Side-chain replacements in a minibinder against a Parabacteroides pyrophosphokinase

A binder at this site must cover a hydrophobic patch, where strands meet a helix, without stranding the polar and charged groups around it. The target is 2-amino-4-hydroxy-6-hydroxymethyldihydropteridine pyrophosphokinase from an unclassified Parabacteroides, and the binder is an 85-residue minibinder that contacts it through two helices. All structures and binding outcomes here are computational predictions, not measurements.

Target sequence: MLNSAFISIGTNVDRERHCREAADRLATLFEELYFSDPIETEAVGKVKEAAPYINQVAAGFTGLDRETLQERLKAIERELGRQPEDKGSGRVPIDLDLLIWNEEVLRPNDMRQDYVRLCLPSLQAKISCTNLSARCLFE

Starting binder sequence: NKKKKEDMKLLTELFQEIVKDKQNNIFKEIDKVEEKLKKKEKKKDEEEEEEIEEIEEEIEEAYKMLHQLWILEMMFHILMAILSQ

The two are predicted to dock like this:
């Protein structure tokens, strides 16, 4: 059974490397996965001095169940340097959050963040562009 | 064969037009509802709080619809890849 997921990606430490490494690891968990363009955003949490973020979103299909996917997301966060002491410091090597699972919005407050809306057009373009590429392959 | 390629190209173009139109309508609705939410959040009384919750649910439903369209596009891609074998 394939499950669909919409995932948010955020980092404010070594941002380009962490986004790239997170994307590589995420791609291994999905049968098909598309990524928005990254965008730079200001920190929106309670730590006012936090460094600016790079944010991305991704959508795709996975053969994993929800619990297994969420465990793997947490494992990727740890592999990329997330530490227990990071809580409250504003340091985010990588955050990976499952926002939508199949027909369920799991994190509605996160879905309403500006960065999600800003990322959607490029994500949709990436998904649509793949269909255009398939058309070209038929020629 | 050549007819199969032409039919698949036409189907892809038609599908893309329909999905793009639906996506644009959902984006317009999200923008409208988010603007309404910002106005309501500036006023804080008990009646406005209930309306805010209803508006937030509308936004959630709109994002669920966008997600379903992404699913449909991805399923279409898989189908076209299978048919091209």
């Amino acid at each position: 059974m394939l499950n669909s997921a919409f995932i948010s990606i955020g980092t404010n430490v070594d941002r380009e490397r962490h986004c790239r490494e997170a994307a590589d690891r995420l791609a291994t968990l999905f049968e098909e996965l598309y990524f928005s363009d990254p965008i730079e955003t200001e920190a929106v949490g309670k730590v006012k001095e936090a460094a600016p973020y790079i944010n991305q979103v991704a959508a795709g299909f996975t053969g994993l169940d929800r619990e297994t996917l969420q465990e793997r997301l947490k494992a990727i966060e740890r592999e990329l340097g997330r530490q227990p002491e990071d809580k409250g410091s504003g340091r985010v090597p990588i955050d990976l959050d499952l926002l939508i699972w199949n027909e369920e919005v799991l994190r509605p407050n996160d879905m309403r963040q500006d960065y999600v809306r800003l990322c959607l057009p490029s994500l949709q373009a990436k998904i649509s562009c793949t269909n255009l590429s398939a058309r070209c392959l038929f020629e | 064969n050549k007819k199969k390629k032409e039919d698949m190209k036409l189907l892809t173009e038609l599908f893309q037009e329909i999905v793009k139109d639906k996506q644009n309508n959902i984006f317009k609705e999200i923008d409208k509802v988010e603007e309404k939410l910002k106005k309501k959040e500036k006023k804080k009384d008990e009646e406005e709080e209930e309306e805010i919750e209803e508006i937030e649910e509308e936004i959630e439903e709109a994002y669920k619809m966008l997600h379903q369209l992404w699913i449909l596009e991805m399923m279409f891609h898989i189908l076209m890849a299978i048919l091209s074998q």

At the outset, binder helix 2 crosses target Phe6 and Phe61, while helix 1 meets target Arg117, Leu120 and Gln124. Each variant is built on, and compared with, the best design so far.

1. H77N replaces a helix 2 histidine that rests against target Thr130. The variant is predicted to bind much more tightly and becomes the best design so far. Asn77 keeps that contact and hydrogen bonds to target Asn131, while binder Glu73 gains a bond to target Gln124. The compact amide probably suits this polar edge better than the ring.

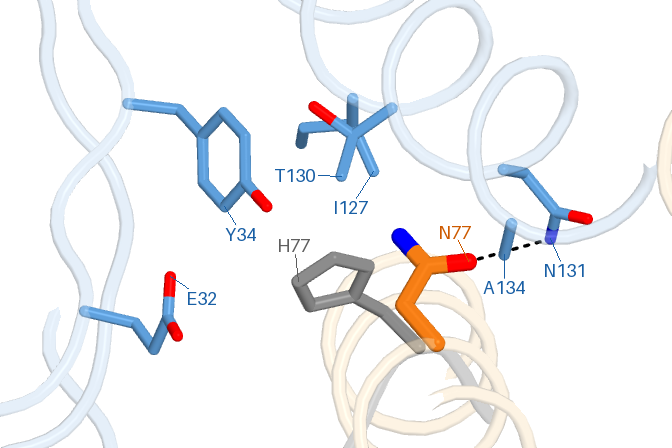
H77N near target Tyr34, Thr130 and Asn131, with the old side chain gray, the new one orange and target residues blue. Throughout, dashed lines are the polar contacts of just the one model drawn; a bond that most other predictions lack is treated as absent in the text.

2. M80I alters a helix 2 methionine lying against target Phe138. The ranking is essentially unchanged, and the replacement is not kept. Ile80 touches the same ring, suggesting that either hydrophobic shape serves.

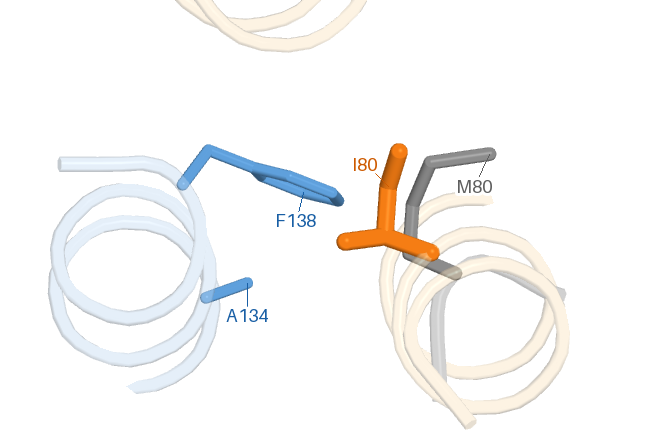
M80I beside target Ala134 and Phe138.

3. K64F+I78L changes helix 2 residues that contact target Val105 and Glu32, respectively. This variant is a far poorer predicted binder. Phe64 meets target Glu103 and Val105, Leu78 only grazes target Leu2 and Glu32, and the salt bridge from binder Asp31 to target Arg117 disappears. An aromatic ring beside a carboxylate or looser packing at 78 could be responsible.

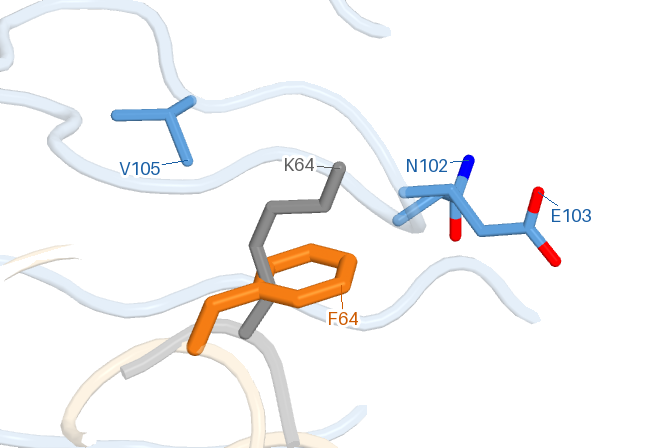
K64F with target Asn102, Glu103 and Val105.

4. In K5Y+E60I+E73P, Lys5 initially brushes target Phe138, Glu60 touches target Val105, and Glu73 contacts target Ile127 while hydrogen bonding to Gln124 and Ser128. The combination ranks far lower. Tyr5 finds no lasting partner, Ile60 adds target Pro108, and Pro73 retains only Ile127. Binder Asn77 also loses target Asn131. Proline, lacking a backbone NH, may distort helix 2, although its effect is not isolated.

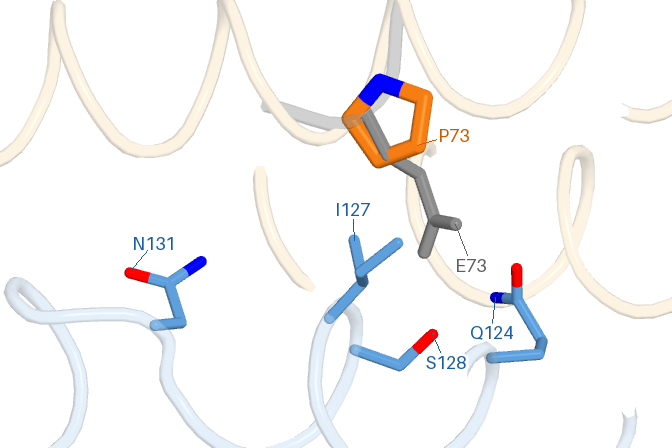
E73P among target Gln124, Ile127, Ser128 and Asn131.

5. K5Y alone exchanges the helix 1 lysine that skims target Phe138. It is expected to reduce affinity, though less than the triple replacement. Tyr5 lies against Phe138, but binder Gln23 and Glu73 lose their hydrogen bonds to target Gln124. The added aromatic contact apparently does not offset these losses or the missing positive charge.

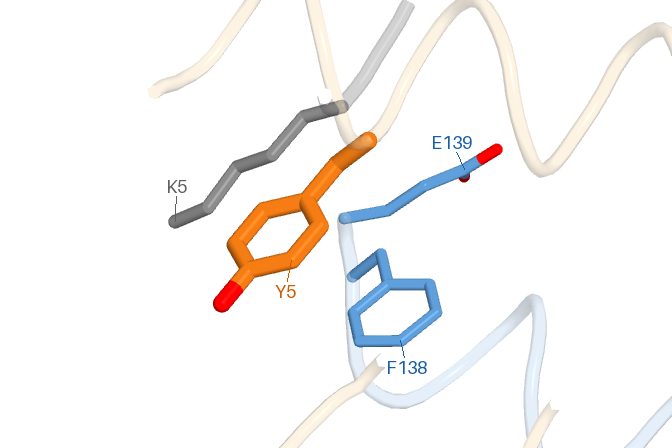
K5Y next to target Phe138 and Glu139.

6. K5E+I30V alters two helix 1 residues in marginal contact with target Phe138 and Arg117, respectively. The pair ranks far lower, and the binder cannot be placed reliably. Repulsion between Glu5 and target Glu139 is conceivable, but there are no dependable contacts to test this or to exclude Val30.

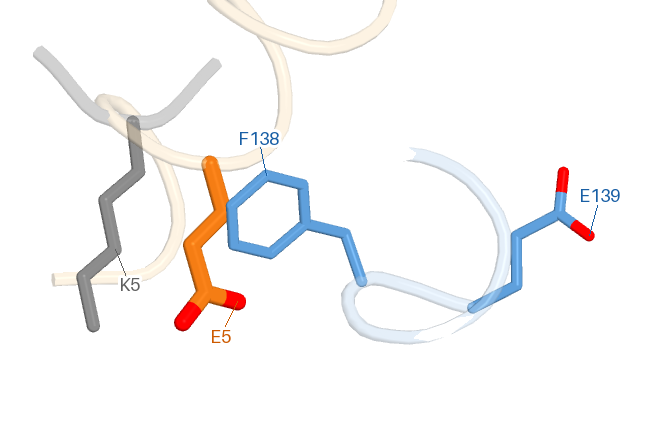
K5E near target Phe138 and Glu139.

7. N77Q lengthens the amide that touches target Thr130 and hydrogen bonds to Asn131. Binding is predicted to be much weaker, with no trustworthy arrangement of the complex. Since the functional group is the same, the extra methylene probably carries it beyond its partners or crowds the site.

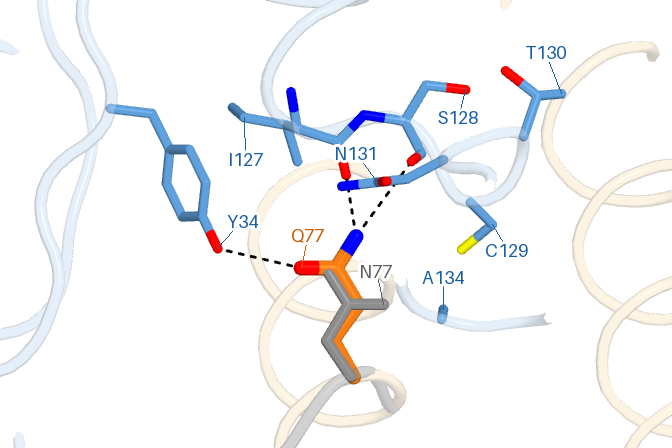
N77Q with target Tyr34, Ile127, Thr130 and Asn131.

8. E60K+I71M changes the glutamate beside target Val105 and the isoleucine against target Ser4 and Phe61. The variant ranks about level and is set aside. Both new residues keep these partners, while contacts elsewhere are traded. Position 60 may serve mainly through its aliphatic stem, and methionine seems an adequate hydrophobic substitute at 71.

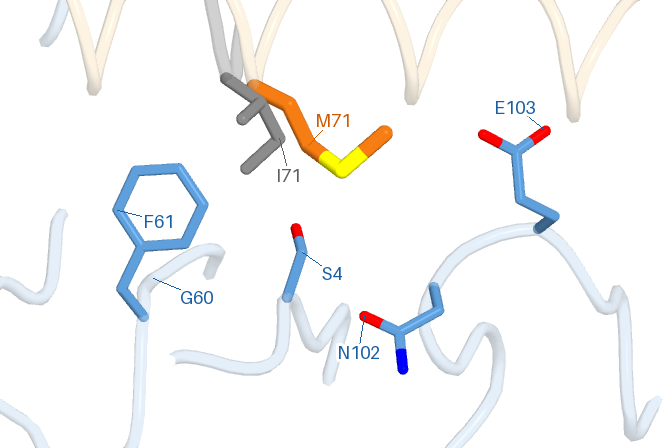
I71M with target Ser4, Gly60 and Phe61.

9. Q16E+K20Q+M75A replaces a glutamine hydrogen bonded to target Arg135 and the Asn131 backbone, a lysine without a regular partner, and a methionine on target Phe61. Together they are expected to reduce affinity sharply. Glu16 bonds to target Ser128 and Asn131, Gln20 grazes Ser128, and Ala75 scarcely reaches Phe61. Binder His67 also loses target Ser4, Ala5 and Phe6. Poorer coverage of the strands is a plausible cause, but no single replacement can be blamed.

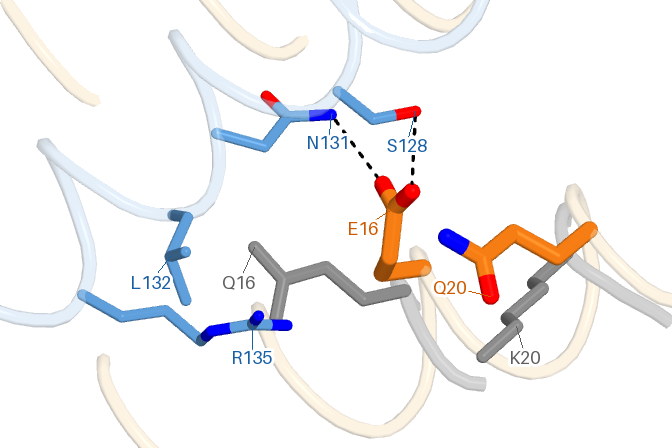
Q16E and K20Q near target Ser128, Asn131 and Arg135.

10. E13I+E34T removes two helix 1 glutamates, the first against target Arg135 and the second just touching target Arg117. The result is a better predicted binder, and both replacements are carried forward. Ile13 keeps Arg135, Thr34 and binder Ile30 settle against Arg117, and binder Lys38 forms a salt bridge with target Asp114. Neither glutamate had formed a salt bridge, so closer packing along helix 1 may be worth more than their charges.

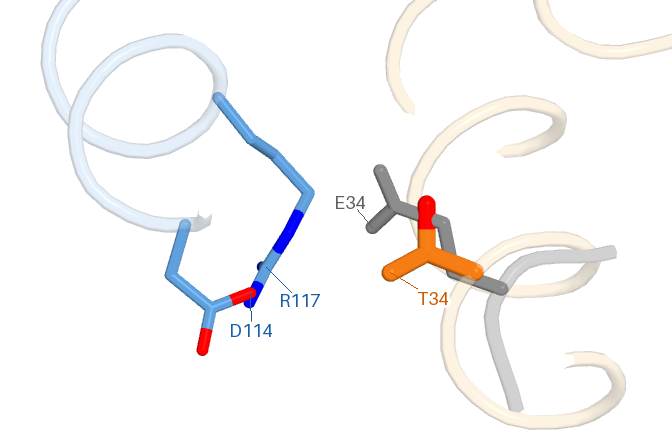
E34T beside target Asp114 and Arg117.

11. K9I+Y63F changes a lysine salt-bridged to target Glu139 and a tyrosine lying on target Met111, Val116 and Leu120. Predicted affinity hardly moves, and neither is retained. Ile9 contacts target Arg135 and Phe138, while Phe63 keeps the tyrosine's partners and adds target Phe6. The hydroxyl appears dispensable, and new packing may balance the lost ion pair.

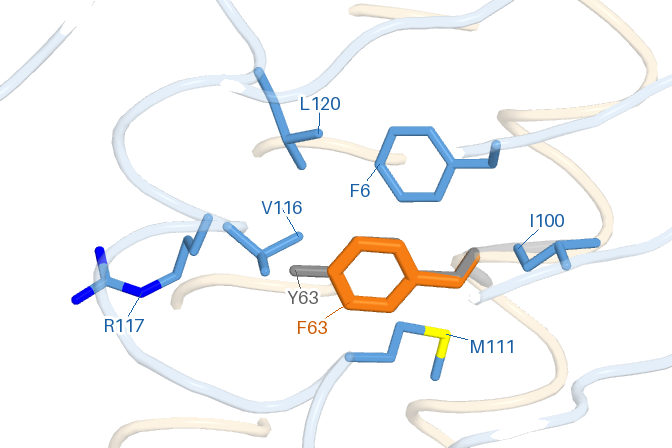
Y63F among target Phe6, Met111, Val116 and Leu120.

12. A81I enlarges an alanine near the end of helix 2 that only just reaches target Leu137. The variant ranks much as before and is not adopted. Ile81 makes fuller contact with Leu137, but this peripheral packing seems to add little.

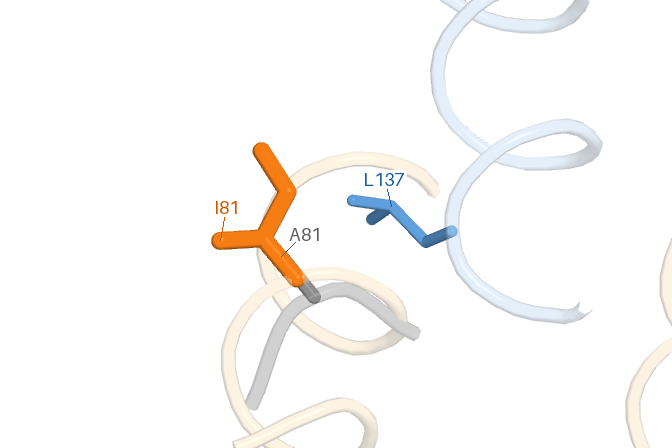
A81I beside target Leu137.

13. E56K+E73A replaces a glutamate salt-bridged to target Arg112 and another that touches target Ile127 and hydrogen bonds to Gln124, Ser128 and Asn131. This variant is predicted to bind more tightly and becomes the best design so far. Lys56 lies against Arg112 despite their like charges, and Ala73 merely brushes Ile127. Binder Asn24 now bonds to target Gln124, and Asn77 to target Tyr34. The contacts do not readily explain the gain. Alanine may avoid the cost of desolvating a carboxylate while, unlike proline, supporting the helix, but the two replacements are not separated.

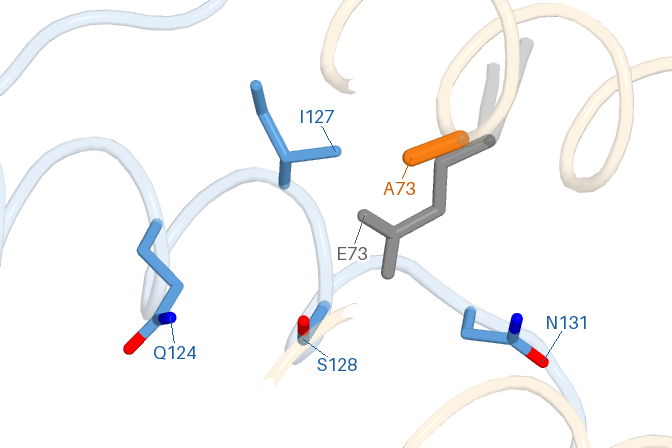
E73A with target Gln124, Ile127, Ser128 and Asn131.

14. M75F+M80F makes two methionines aromatic, the first resting on target Phe61 and the second now without a consistent partner. The pair is predicted to bind more weakly. Phe75 makes only glancing contact with Phe61, and Phe80 meets target Ala134. Methionine's flexibility may suit position 75 better than a rigid ring or a short alanine, though neither is tested alone.

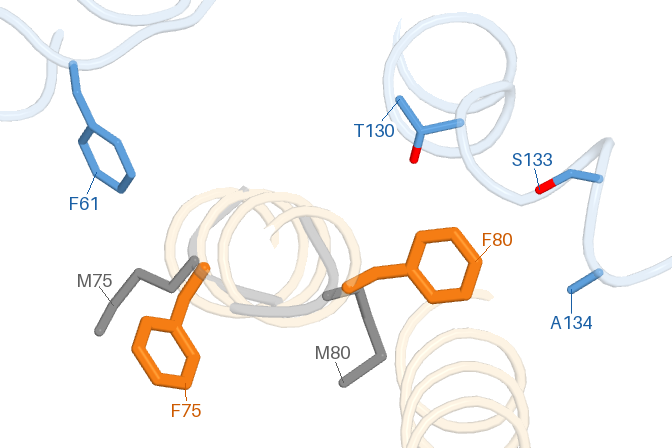
M80F and M75F with target Phe61, Thr130 and Ala134.

15. D31E+I59K alters the aspartate paired with target Arg117 and the isoleucine against target Arg112. The variant ranks far lower. The binder adopts another pose, in which neither new residue holds on to the target. The longer acid may misplace the salt bridge, or Lys59 may be repelled by Arg112, especially with binder Lys56 nearby.

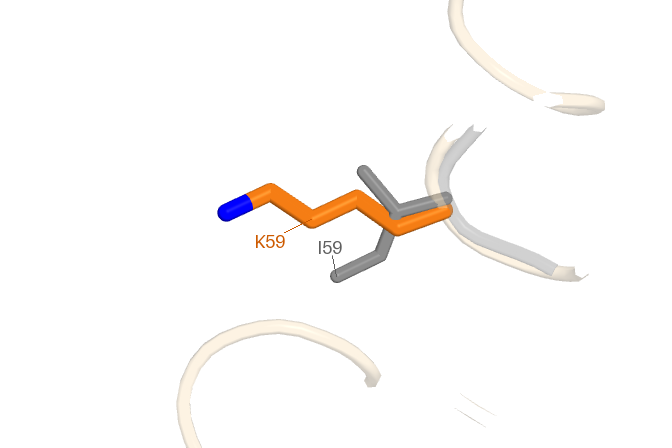
I59K, with the earlier binder overlaid on the new pose and no target residue close enough to draw.

16. M65K+Q68K+W70L changes a methionine with no sustained target contact, a glutamine grazing target Asn102 and Glu103, and a tryptophan spanning target Phe6, Leu120, Leu123 and Ile127. The set is expected to enhance affinity, and all three are carried forward. Lys65 remains free, Lys68 lies against Glu103, and Leu70 keeps only Phe6. A smaller hydrophobe may let the helix seat more easily, and Lys68 may complement the acidic loop, but the credit cannot be divided.

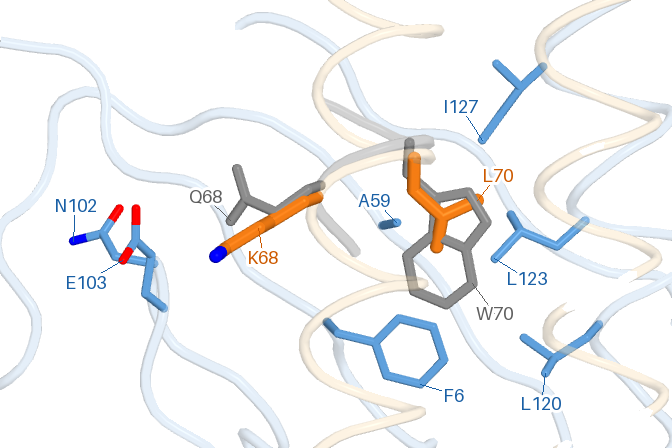
W70L and Q68K with target Phe6, Glu103, Leu120, Leu123 and Ile127.

17. L70A trims the leucine that contacts target Phe6. It yields a much poorer predicted binder. The pose shifts, and Ala70 meets target Phe61 instead. A methyl group is probably too small to fill the space over Phe6 that leucine or tryptophan occupies.

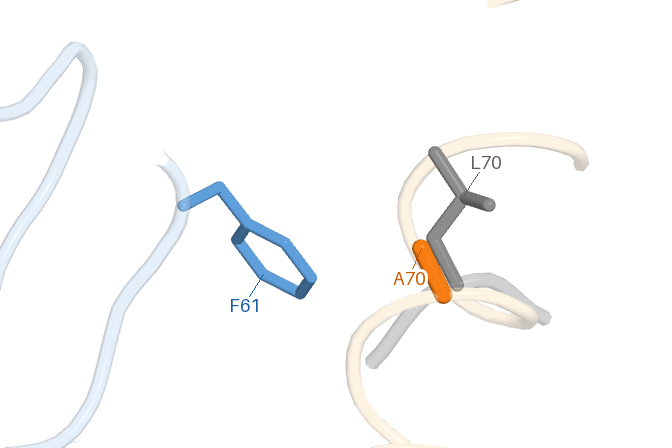
L70A near target Phe61, with the earlier binder overlaid on the new pose.

18. K5R+T12L changes two helix 1 residues that now lack persistent target contacts. No appreciable change in affinity is predicted, and the pair is not kept. Neither new side chain engages the target, which probably explains the tolerance. Unlike tyrosine and glutamate, arginine also preserves the charge at position 5.

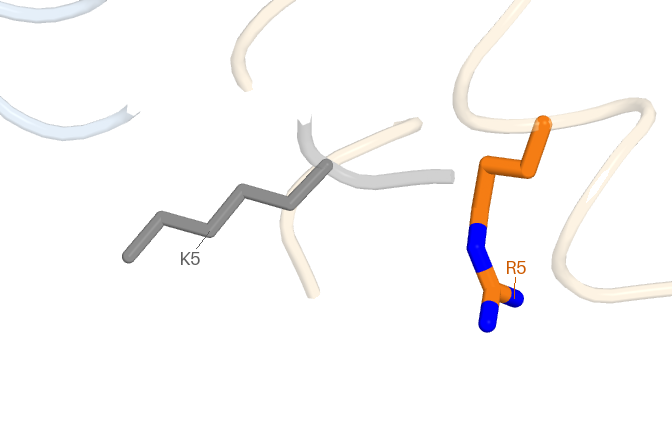
K5R, with the earlier binder overlaid on the new pose and no target residue within drawing range.

19. K9S+L37R replaces a helix 1 lysine that now has no stable partner and a leucine at the fringe of target Arg112. Much weaker binding is predicted. The binder sits differently, with Ser9 unengaged and Arg37 near the like charge of target Arg135. Repulsion from Arg112 may disfavor the former pose, although Ser9 could also contribute.

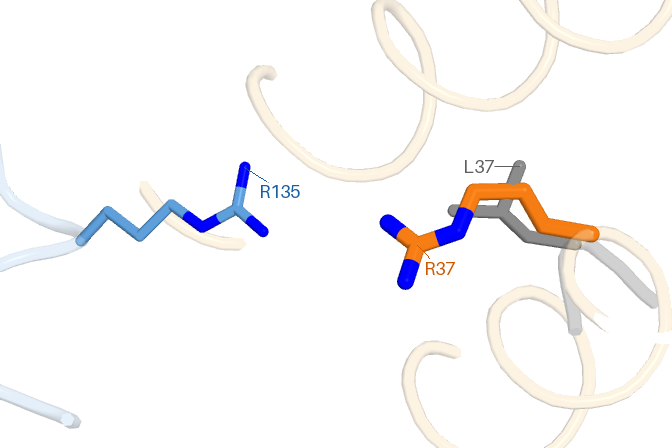
L37R near target Arg135, with the earlier binder overlaid on the new pose.

The best design overall is variant 16, which carries E13I+E34T+E56K+M65K+Q68K+W70L+E73A+H77N. It ranks far above the starting design, and its interface is predicted with confidence.

Final binder sequence: NKKKKEDMKLLTILFQEIVKDKQNNIFKEIDKVTEKLKKKEKKKDEEEEEEIEEIKEEIEEAYKKLHKLLILAMMFNILMAILSQ

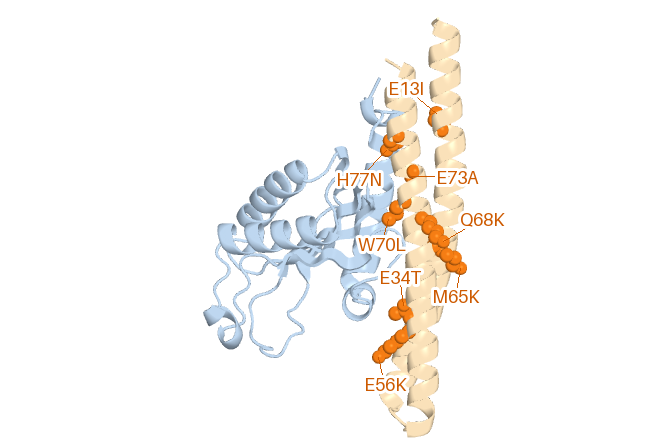
The final complex, with the target pale blue, the binder pale orange and side chains that differ from the start as orange spheres.

The predictions favor a hydrophobic face on helix 2, with Leu70 against target Phe6 and Ile71, Met74, Met75 and Ile78 around target Phe61. Binder His67 covers target Ser4, Phe6 and Ile100 and bonds to the Asn102 backbone, although it and Met74 are never varied. Position 70 appears to need more bulk than alanine but not a tryptophan. Position 71 accepts isoleucine or methionine, and position 63 accepts tyrosine or phenylalanine against target Met111 and Val116.

At the polar margin, the clearest predicted preference is for a short amide at 77, where asparagine finally bonds to target Tyr34 and the Ile127 backbone. Alanine suffices at 73, and Lys68 lies by target Glu103. Helix 1 contributes Phe27 against target Arg117, Leu120 and Gln124, amides at 23 and 24 for Gln124, and salt bridges from Asp31 to target Arg117 and from Lys38 to target Asp114.

Single replacements argue against glutamine at 77, alanine at 70 and tyrosine at 5. Combined replacements argue, less certainly, against proline at 73, alanine or phenylalanine at 75, and positive charge at 37 or 59 near target Arg112, even though Lys56 is accommodated there. Changing hydrophobic shape at 80 or adding bulk at 81 brings no predicted benefit.